Side chains for an antibody against a Clostridium DNA repair polymerase

A phenylalanine sits on a helix, its greasy ring flanked in sequence by a lysine and an aspartate. It marks the site considered here on the target, a Clostridium nucleotidyltransferase/DNA polymerase involved in DNA repair. The binder is an antibody Fv, with residues numbered sequentially along each chain.

The target sequence, which may be a single domain: MLSIREVINMNIDFKICDILEKKVMTTTGEEQEIWIKKFDIFTNRNLFKQFNLKDKLEEVENIKKEVLKIVQ

The starting heavy and light chains: VH: EVQLVESGGGVVQPGGSLRLSCAASGFIFSYLGMHWVRQAPGKGLEWVSVIYHLRGRKYYADSVKGRFSISRDDSKNSLYLQMNSLRTEDTALYYCAKAFILYDLTSNRDDTLIDVWGQGTTVTVSS VL: QSVLTQPPSASGTPGQRVTISCSGSSSNIGSNYVNWYQQLPGTAPKLLIASNNKRASGVPDRFSGSKSGTSASLAISGLQSEDEADYYCAARDRYYPYVFGGGTKLTVL

Predicted structure:
């Protein structure tokens, strides 16, 4: 059973994925490649948790912060 | 739970065609690259093809290039392999597989992890 | 012929330690993570070891992986009869998005 906090975090994560996908689809060249990398890192977040990959989890958090600044 | 269910295998003559399907569930299909891997009777695993998410780039093993075509339909959570000009050496169990990209921001390499496999569908090419 | 080279077979008795080697090149193992798959008789492969040395969920700690240079190794300590299976290494390659070793049939005597 998911808590209210867990539901809120899932919704935020879906929004982040949507923004990342939009950045991939609206950019080209080297900028697009950077956004593809960020999309893949963020969408792999549960795999990184499963394997306890701390450096990858830090990258996920940094991407989340970056993307949340975009919607401000 | 993740499920991958292959179908469309069968017996065909050399030169024939088959279309394999893979129905996916339990994950967000559009976020991941999808692979076909095959295994001839009594032999090892052979990577066949991938179709990536986003821009839909496709890659094939040399042994099938020009004869096989991979595709996906994200609205149906489905992966396909169109196999044309089949040869006896294409006889194998064909697996659908999902993969993550194990990415390192300090390198330009896309590192791949196939993590879940289907049970496979059998293709037999004989006269 | 597979891009990654494994011995075709390996064997051991219960309780022993067995290692399975995987030899590649700078275009694959030398530059990329190595993954290992276990294939029990009559079943689909399953992920055993990811990212050189990370056990997948549910894999006993008697399974371990390592990588050095262009080679990788899977070690099984405390060998048990249920470990009898085929084992494959795999990695991304410069020319192909993924490649497998030829496989090693492990027999528990």
């Amino acid at each position: 059973m998911l808590s209210i906090r867990e539901v809120i975090n899932m919704n935020i994560d879906f929004k982040i994925c949507d923004i990342l996908e939009k950045k991939v689809m609206t950019t080209t060249g080297e900028e697009q490649e950077i956004w593809i990398k960020k999309f893949d890192i963020f969408t792999n977040r549960n795999l990184f948790k499963q394997f306890n990959l701390k450096d990858k989890l830090e990258e996920v958090e940094n991407i989340k912060k970056e993307v949340l600044k975009i919607v401000q | 739970e993740v499920q991958l269910v292959e179908s469309g295998g069968g017996v065909v003559q050399p030169g024939g065609s088959l279309r394999l399907s893979c129905a996916a569930s339990g994950f967000i299909f559009s976020y991941l690259g999808m692979h076909w891997v095959r295994q001839a009777p009594g032999k090892g695993l052979e990577w066949v093809s991938v179709i990536y998410h986003l821009r839909g780039r496709k890659y094939y093993a040399d042994s099938v290039k020009g004869r096989f075509s991979i595709s996906r339909d994200d609205s149906k959570n489905s992966l396909y392999l169109q196999m044309n000009s089949l040869r006896t050496e294409d006889t194998a169990l064909y697996y659908c597989a999902k993969a993550f990209i194990l990415y390192d921001l300090t390198s330009n390499r896309d590192d791949t992890l196939i993590d879940v496999w289907g049970q496979g569908t059998t293709v037999t090419v004989s006269s | 012929q597979s891009v990654l080279t494994q011995p075709p077979s390996a064997s051991g008795t219960p309780g022993q330690r067995v290692t399975i080697s995987c030899s590649g090149s700078s275009s694959n193992i030398g530059s990329n993570y190595v993954n290992w798959y276990q294939q029990l008789p009559g079943t689909a492969p399953k992920l055993l070891i990811a990212s050189n040395n990370k056990r997948a969920s549910g894999v006993p700690d008697r399974f371990s992986g390592s990588k050095s240079g262009t080679s990788a190794s899977l070690a099984i300590s405390g060998l048990q009869s249920e470990d009898e299976a085929d084992y494959y290494c795999a990695a991304r390659d410069r020319y192909y998005p993924y490649v497998f070793g030829g496989g090693t049939k492990l027999t528990v005597l």

All structures and shifts in binding described here come from computation, and none from experiment. Each variant is made from the current lead, meaning the best design so far, and is compared with it. The starting design is the first to hold that place.

What does heavy Y103Q do? It replaces an aromatic ring in CDR-H3 with a flexible amide. The starting design cannot be placed reliably on the target, so the partners of heavy Tyr103 are unknown.

Result: The variant ranks lower and is dropped. Its placement is also uncertain, so contacts offer no explanation.

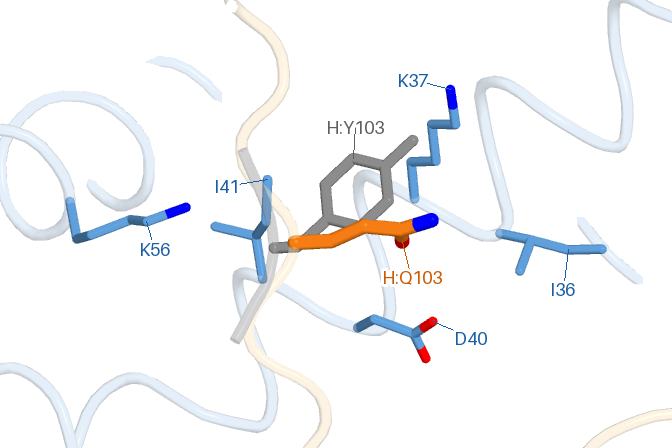
Heavy Y103Q is shown with the old side chain in gray, the new one in orange, and target Ile36, Lys37, Asp40, Ile41 and Lys56 in blue. Each close-up shows one of several predicted models, with close polar atoms joined by dashes; a bond that most other predictions lack is treated as absent in the text.

How does heavy F100Q fare? This makes another CDR-H3 position polar. Heavy Phe100 likewise has no contacts that can be trusted.

Result: Predicted affinity decreases, and the starting design stays. No dependable pose emerges, so it is only a guess that this position prefers a ring.

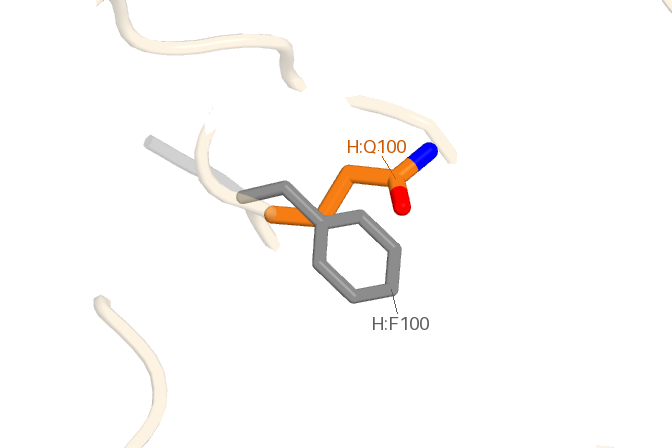
Heavy F100Q is shown with the old binder laid onto the new pose and no target residue near enough to draw.

What about heavy F100Y? The same phenylalanine, its partners still undefined, keeps its ring and gains a hydroxyl.

Result: The mutation is predicted to improve binding, and this variant becomes the current lead. The complex now has a credible pose, with heavy Tyr100 resting against target Asn44 and Leu47. Tyrosine plausibly suits this mixed surface by offering a ring to the leucine and a polar tip to its surroundings, although no hydrogen bond is evident.

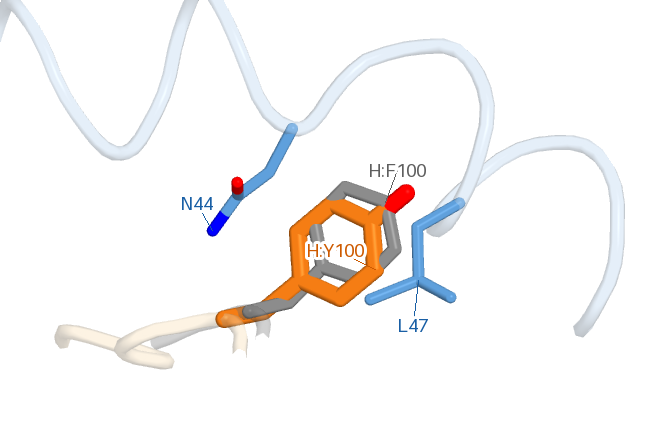
Heavy F100Y is shown beside target Asn44 and Leu47.

What follows from heavy L54N? In the current lead, this CDR-H2 leucine nestles among target Val24, Met25, Ile36 and Phe39. Asparagine is similar in size but polar.

Result: Predicted affinity decreases sharply, and the pose becomes uncertain. An amide probably gives up favorable contact with water and gets little back from such a hydrophobic patch. Leucine stays.

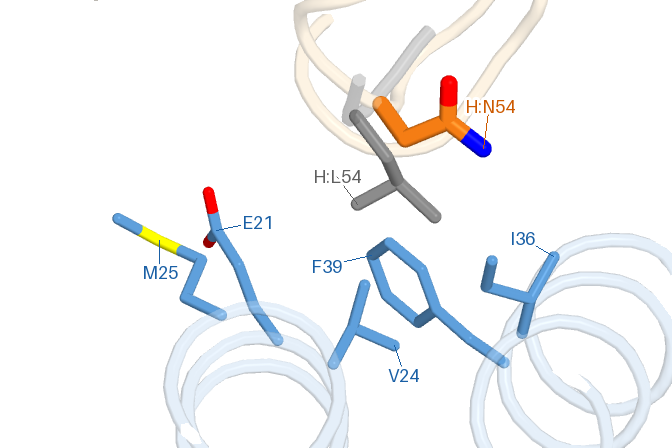
Heavy L54N is shown among target Glu21, Val24, Met25, Ile36 and Phe39.

How does heavy Y31R compare? The tyrosine, in CDR-H1, lies against target Cys17, Phe39 and Thr43. Arginine offers a long chain with a positive charge.

Result: It ranks far lower and is discarded. The binder no longer has a well-defined position, which suggests that a flexible, charged side chain cannot stand in for the ring on this mostly nonpolar surface.

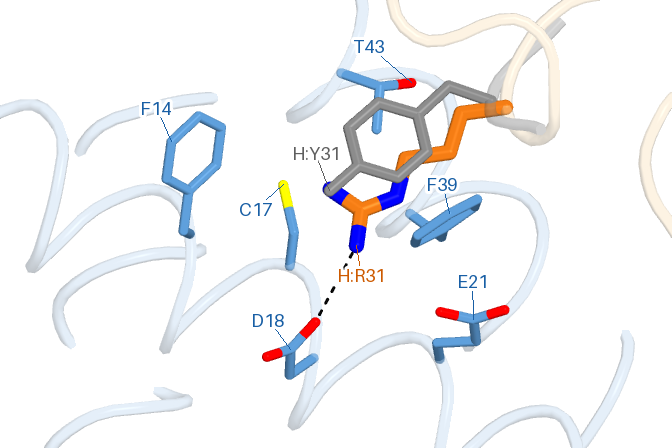
Heavy Y31R is shown with target Phe14, Cys17, Asp18, Glu21, Phe39 and Thr43.

What does heavy Y103Q do with heavy Tyr100 in place? In the current lead, heavy Tyr103 touches target Lys37, Asp40 and Ile41 and has a backbone hydrogen bond with target Lys56.

Result: This time the mutation is expected to help, and it is carried forward. Heavy Gln103 keeps those contacts and adds a hydrogen bond to target Asp40. Nearby, heavy Ser107 gains a backbone hydrogen bond with target Lys37, while heavy Leu102 loses contact with target Phe48. The new polar bonds may account for the gain. Since the same mutation ranks lower in the starting design, its benefit seems to depend on heavy Tyr100, perhaps because the loop must first be seated.

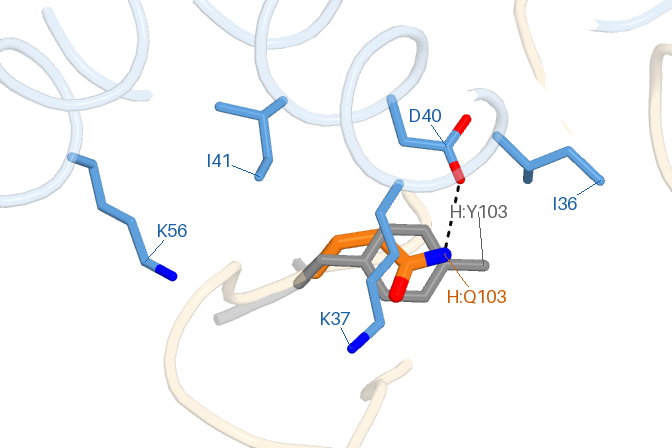
Heavy Y103Q is shown near target Ile36, Lys37, Asp40, Ile41 and Lys56.

What happens with heavy H53W? This CDR-H2 histidine leans on target Phe39 and forms a hydrogen bond with target Asp40. Tryptophan also has a ring nitrogen that can donate a hydrogen bond, on a larger frame.

Result: The mutation is predicted to impair binding severely and is not kept. With no reliable pose to inspect, crowding by the double ring is a reasonable but unconfirmed cause.

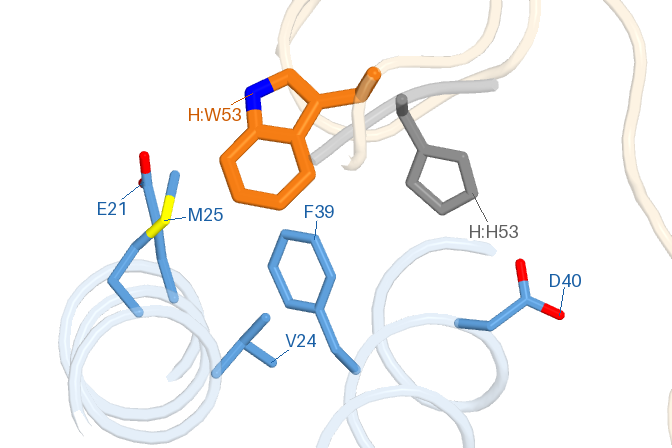
Heavy H53W is shown with target Glu21, Val24, Met25, Phe39 and Asp40.

What is the effect of heavy N108Q? The asparagine, in CDR-H3, only grazes target Lys37. Glutamine extends the same amide by one carbon.

Result: Predicted affinity is essentially unchanged, and the current lead stands. Glutamine makes the same glancing contact, so the position probably lies too near the rim for this difference in reach to matter.

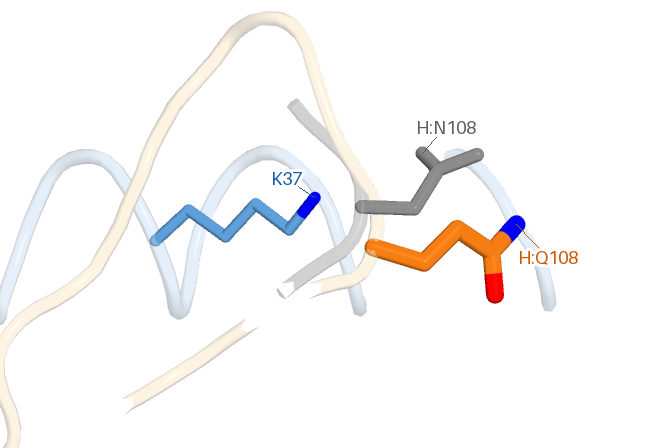
Heavy N108Q is shown next to target Lys37.

Where does light R55N rank? This CDR-L2 arginine just brushes target Phe51. Asparagine shortens the side chain and removes its charge.

Result: It ranks about level with the current lead and is not adopted. The contact remains faint, suggesting that neither length nor charge contributes much here.

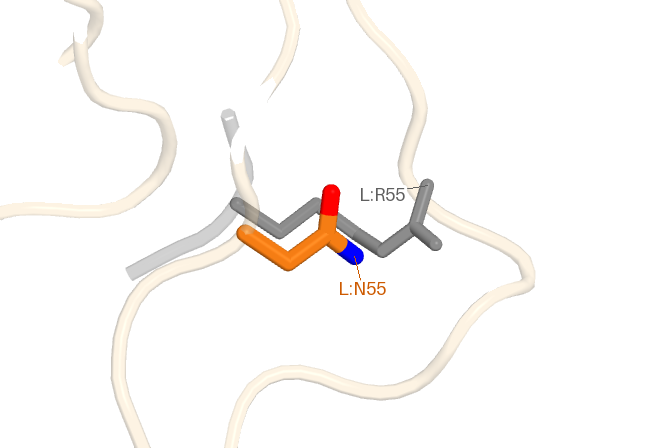
Light R55N is shown with no target residue close enough to appear.

What comes of heavy Y31L? The ring that meets target Cys17, Phe39 and Thr43 gives way to a smaller, branched hydrocarbon.

Result: The mutation is expected to hurt badly, and tyrosine is retained. The model cannot settle on a pose. Hydrophobic character alone appears insufficient, perhaps because leucine lacks the reach and flat face of the ring.

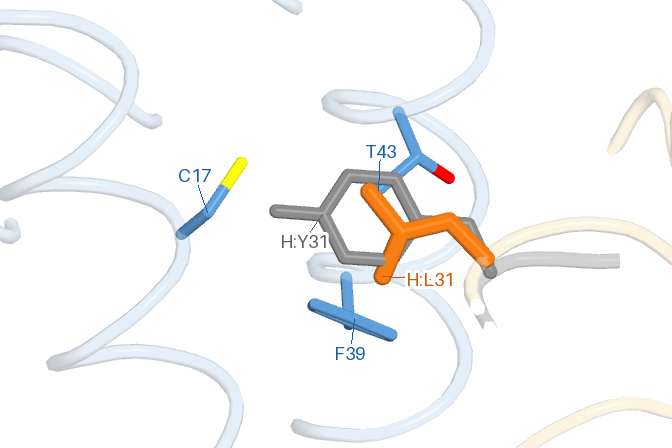
Heavy Y31L is shown against target Cys17, Phe39 and Thr43.

What does heavy L32F change? This CDR-H1 leucine makes no consistent contact with the target. Phenylalanine is larger, flatter and more rigid.

Result: Predicted affinity increases greatly, making heavy L32F + F100Y + Y103Q the current lead. Heavy Phe32 only skims target Thr43 and Asn44, too lightly to explain so large a gain. The ring may instead fill space within the antibody and brace the neighboring loops.

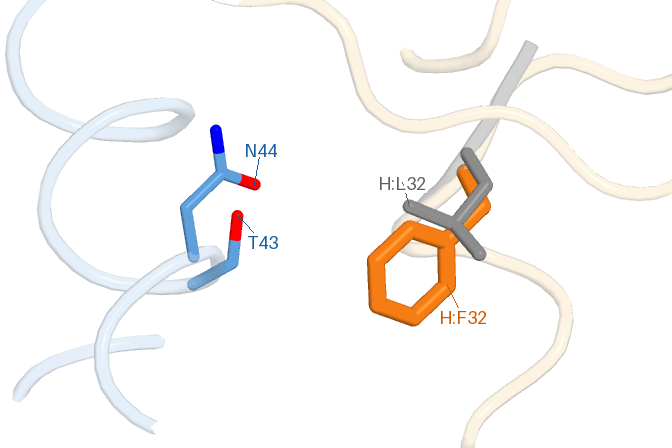
Heavy L32F is shown near target Thr43 and Asn44.

How does heavy L54Y fare? A hydroxyl-bearing ring replaces the leucine that fits against target Val24, Met25, Ile36 and Phe39.

Result: The variant ranks far lower and is set aside. Of that patch, heavy Tyr54 touches only target Ile36. Heavy Ile28 also parts from target Phe14, and heavy Arg55 loses both its salt bridge with target Glu33 and its contact with target Ile36. Heavy Arg57 picks up a salt bridge to that glutamate, evidently without making up the difference. Together with the asparagine variant, this suggests that the patch needs both moderate size and nonpolar character.

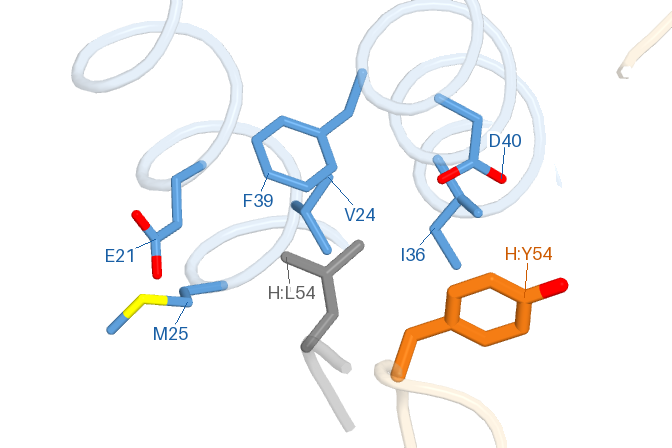
Heavy L54Y is shown among target Glu21, Val24, Met25, Ile36, Phe39 and Asp40.

What about heavy H53P? Histidine here contacts target Phe39 and hydrogen-bonds to target Asp40. Proline is compact, restricts the backbone and has no donor group.

Result: Predicted binding holds roughly steady, and the current lead keeps histidine. Heavy Pro53 has no lasting contact with the target. Heavy Leu54 gains target Glu21 as a neighbor and loses target Ile36, while heavy Ile101 comes against target Asp40. Either these shifts compensate or the histidine contacts are dispensable. Both readings fit the idea that tryptophan's trouble is its bulk.

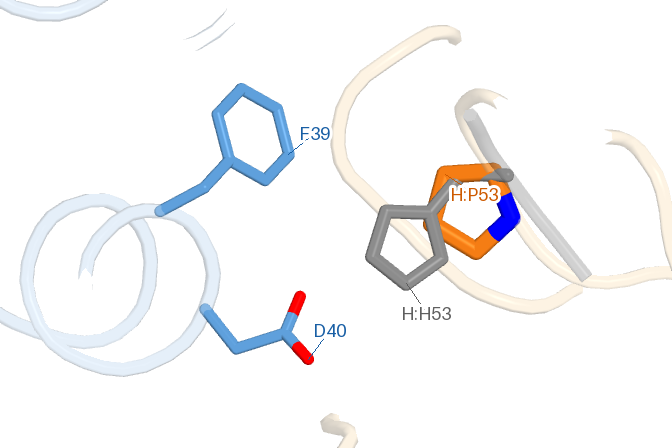
Heavy H53P is shown beside target Phe39 and Asp40.

What is the effect of heavy L102Y? This CDR-H3 leucine makes only marginal contact with target Asn44 and Leu47. Tyrosine reaches farther and presents a broader face.

Result: The mutation is predicted to impair binding, so leucine remains. Heavy Tyr102 does press against target Leu47 and Phe48, so the contacts do not explain the decline. Accommodating the ring might strain the loop by more than the added packing repays.

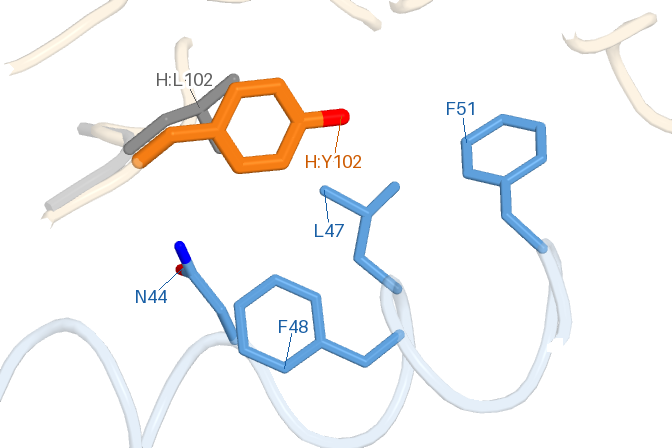
Heavy L102Y is shown with target Asn44, Leu47, Phe48 and Phe51.

What happens with heavy L113P? This leucine, toward the end of CDR-H3, sits against target Leu47. Proline ties its side chain back onto the backbone nitrogen.

Result: Predicted affinity decreases steeply, and the variant is dropped. Its placement on the target is unreliable. Proline probably removes a useful hydrophobic contact and may also distort the base of the loop, but this variant cannot separate the two effects.

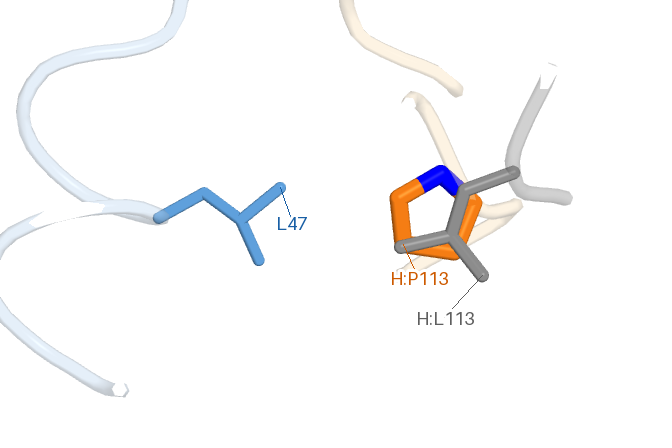
Heavy L113P is shown next to target Leu47.

Where does heavy L102E rank? The leucine at the fringe of target Asn44 and Leu47 becomes a negatively charged glutamate.

Result: It ranks much lower, leaving the current lead in place. Heavy Glu102 finds no stable partner on the target. A carboxylate is likely to be costly beside this partly hydrophobic surface, and leucine may support the loop more than its light contacts imply.

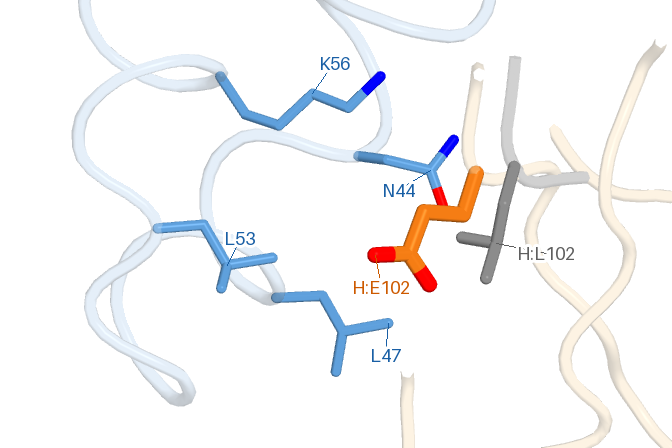
Heavy L102E is shown with target Asn44, Leu47, Leu53 and Lys56.

How does heavy Y31I compare? The tyrosine spanning target Cys17, Phe39 and Thr43 is exchanged for a hydrophobic side chain that branches close to the backbone.

Result: The mutation is expected to hurt greatly and is not kept. Heavy Ile31 still meets target Phe39 and Thr43 but no longer reaches Cys17, while heavy Ile101 gains contact with target Asp40. As with arginine and leucine, the likely shortfall is the missing aromatic ring.

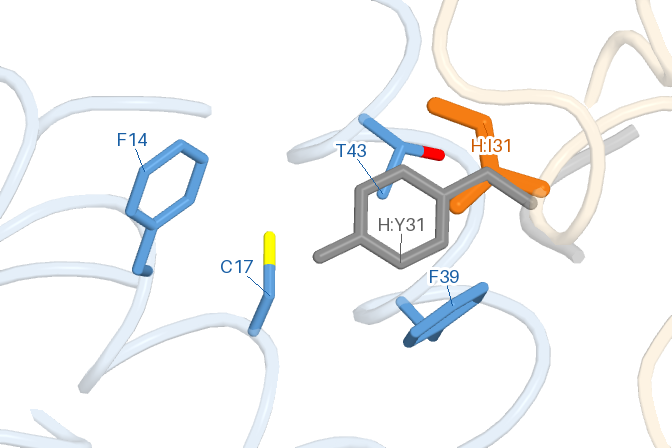
Heavy Y31I is shown with target Phe14, Cys17, Phe39 and Thr43.

The best design overall is heavy L32F + F100Y + Y103Q, with the light chain unchanged. It ranks far higher than the start, and its interface is predicted with confidence.

Its sequences: VH: EVQLVESGGGVVQPGGSLRLSCAASGFIFSYFGMHWVRQAPGKGLEWVSVIYHLRGRKYYADSVKGRFSISRDDSKNSLYLQMNSLRTEDTALYYCAKAYILQDLTSNRDDTLIDVWGQGTTVTVSS VL: QSVLTQPPSASGTPGQRVTISCSGSSSNIGSNYVNWYQQLPGTAPKLLIASNNKRASGVPDRFSGSKSGTSASLAISGLQSEDEADYYCAARDRYYPYVFGGGTKLTVL

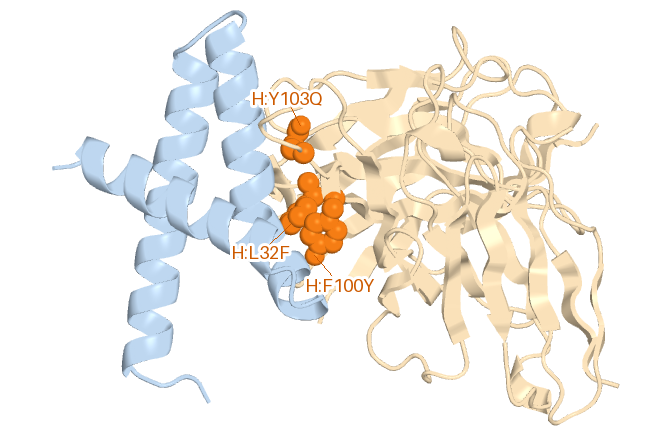
The whole final complex is shown with the target in pale blue, the binder in pale orange, and the side chains that differ from the start as orange spheres.

What does this target want from a binder? Around target Phe39, the predictions favor closely fitted hydrophobic packing: an aromatic tyrosine at heavy position 31 and a medium-sized, nonpolar leucine at heavy position 54. Heavy position 53 accepts histidine or proline. Phenylalanine is strongly preferred to leucine at heavy position 32, possibly as internal support.

In CDR-H3, they favor heavy Tyr100 against target Asn44 and Leu47 and, once that is present, heavy Gln103 as a hydrogen-bond partner for target Asp40. Leucine is the preferred residue among those tried at heavy positions 102 and 113. Backbone hydrogen bonds also link heavy Ile101, Gln103 and Ser107 with target Asn44, Lys56 and Lys37, respectively.

Other modelled contacts remain untested by mutation. Heavy Ile28 meets target Phe14, heavy Arg55 engages target Gln32, Glu33 and Ile36, heavy Leu105 touches target Ile41 and Glu59, and light Ala50 and Lys54 rest on target Phe51.

The predictions argue against removing the ring at heavy positions 31 or 100, adding bulk at heavy 53, 54 or 102, and placing a polar amide at heavy 54, a negative charge at heavy 102 or proline at heavy 113. The mutations tried at the rim, heavy 108 and light 55, make little predicted difference, so the choices that matter most appear to lie in the heavy-chain loops facing target Phe39, Asp40 and Leu47.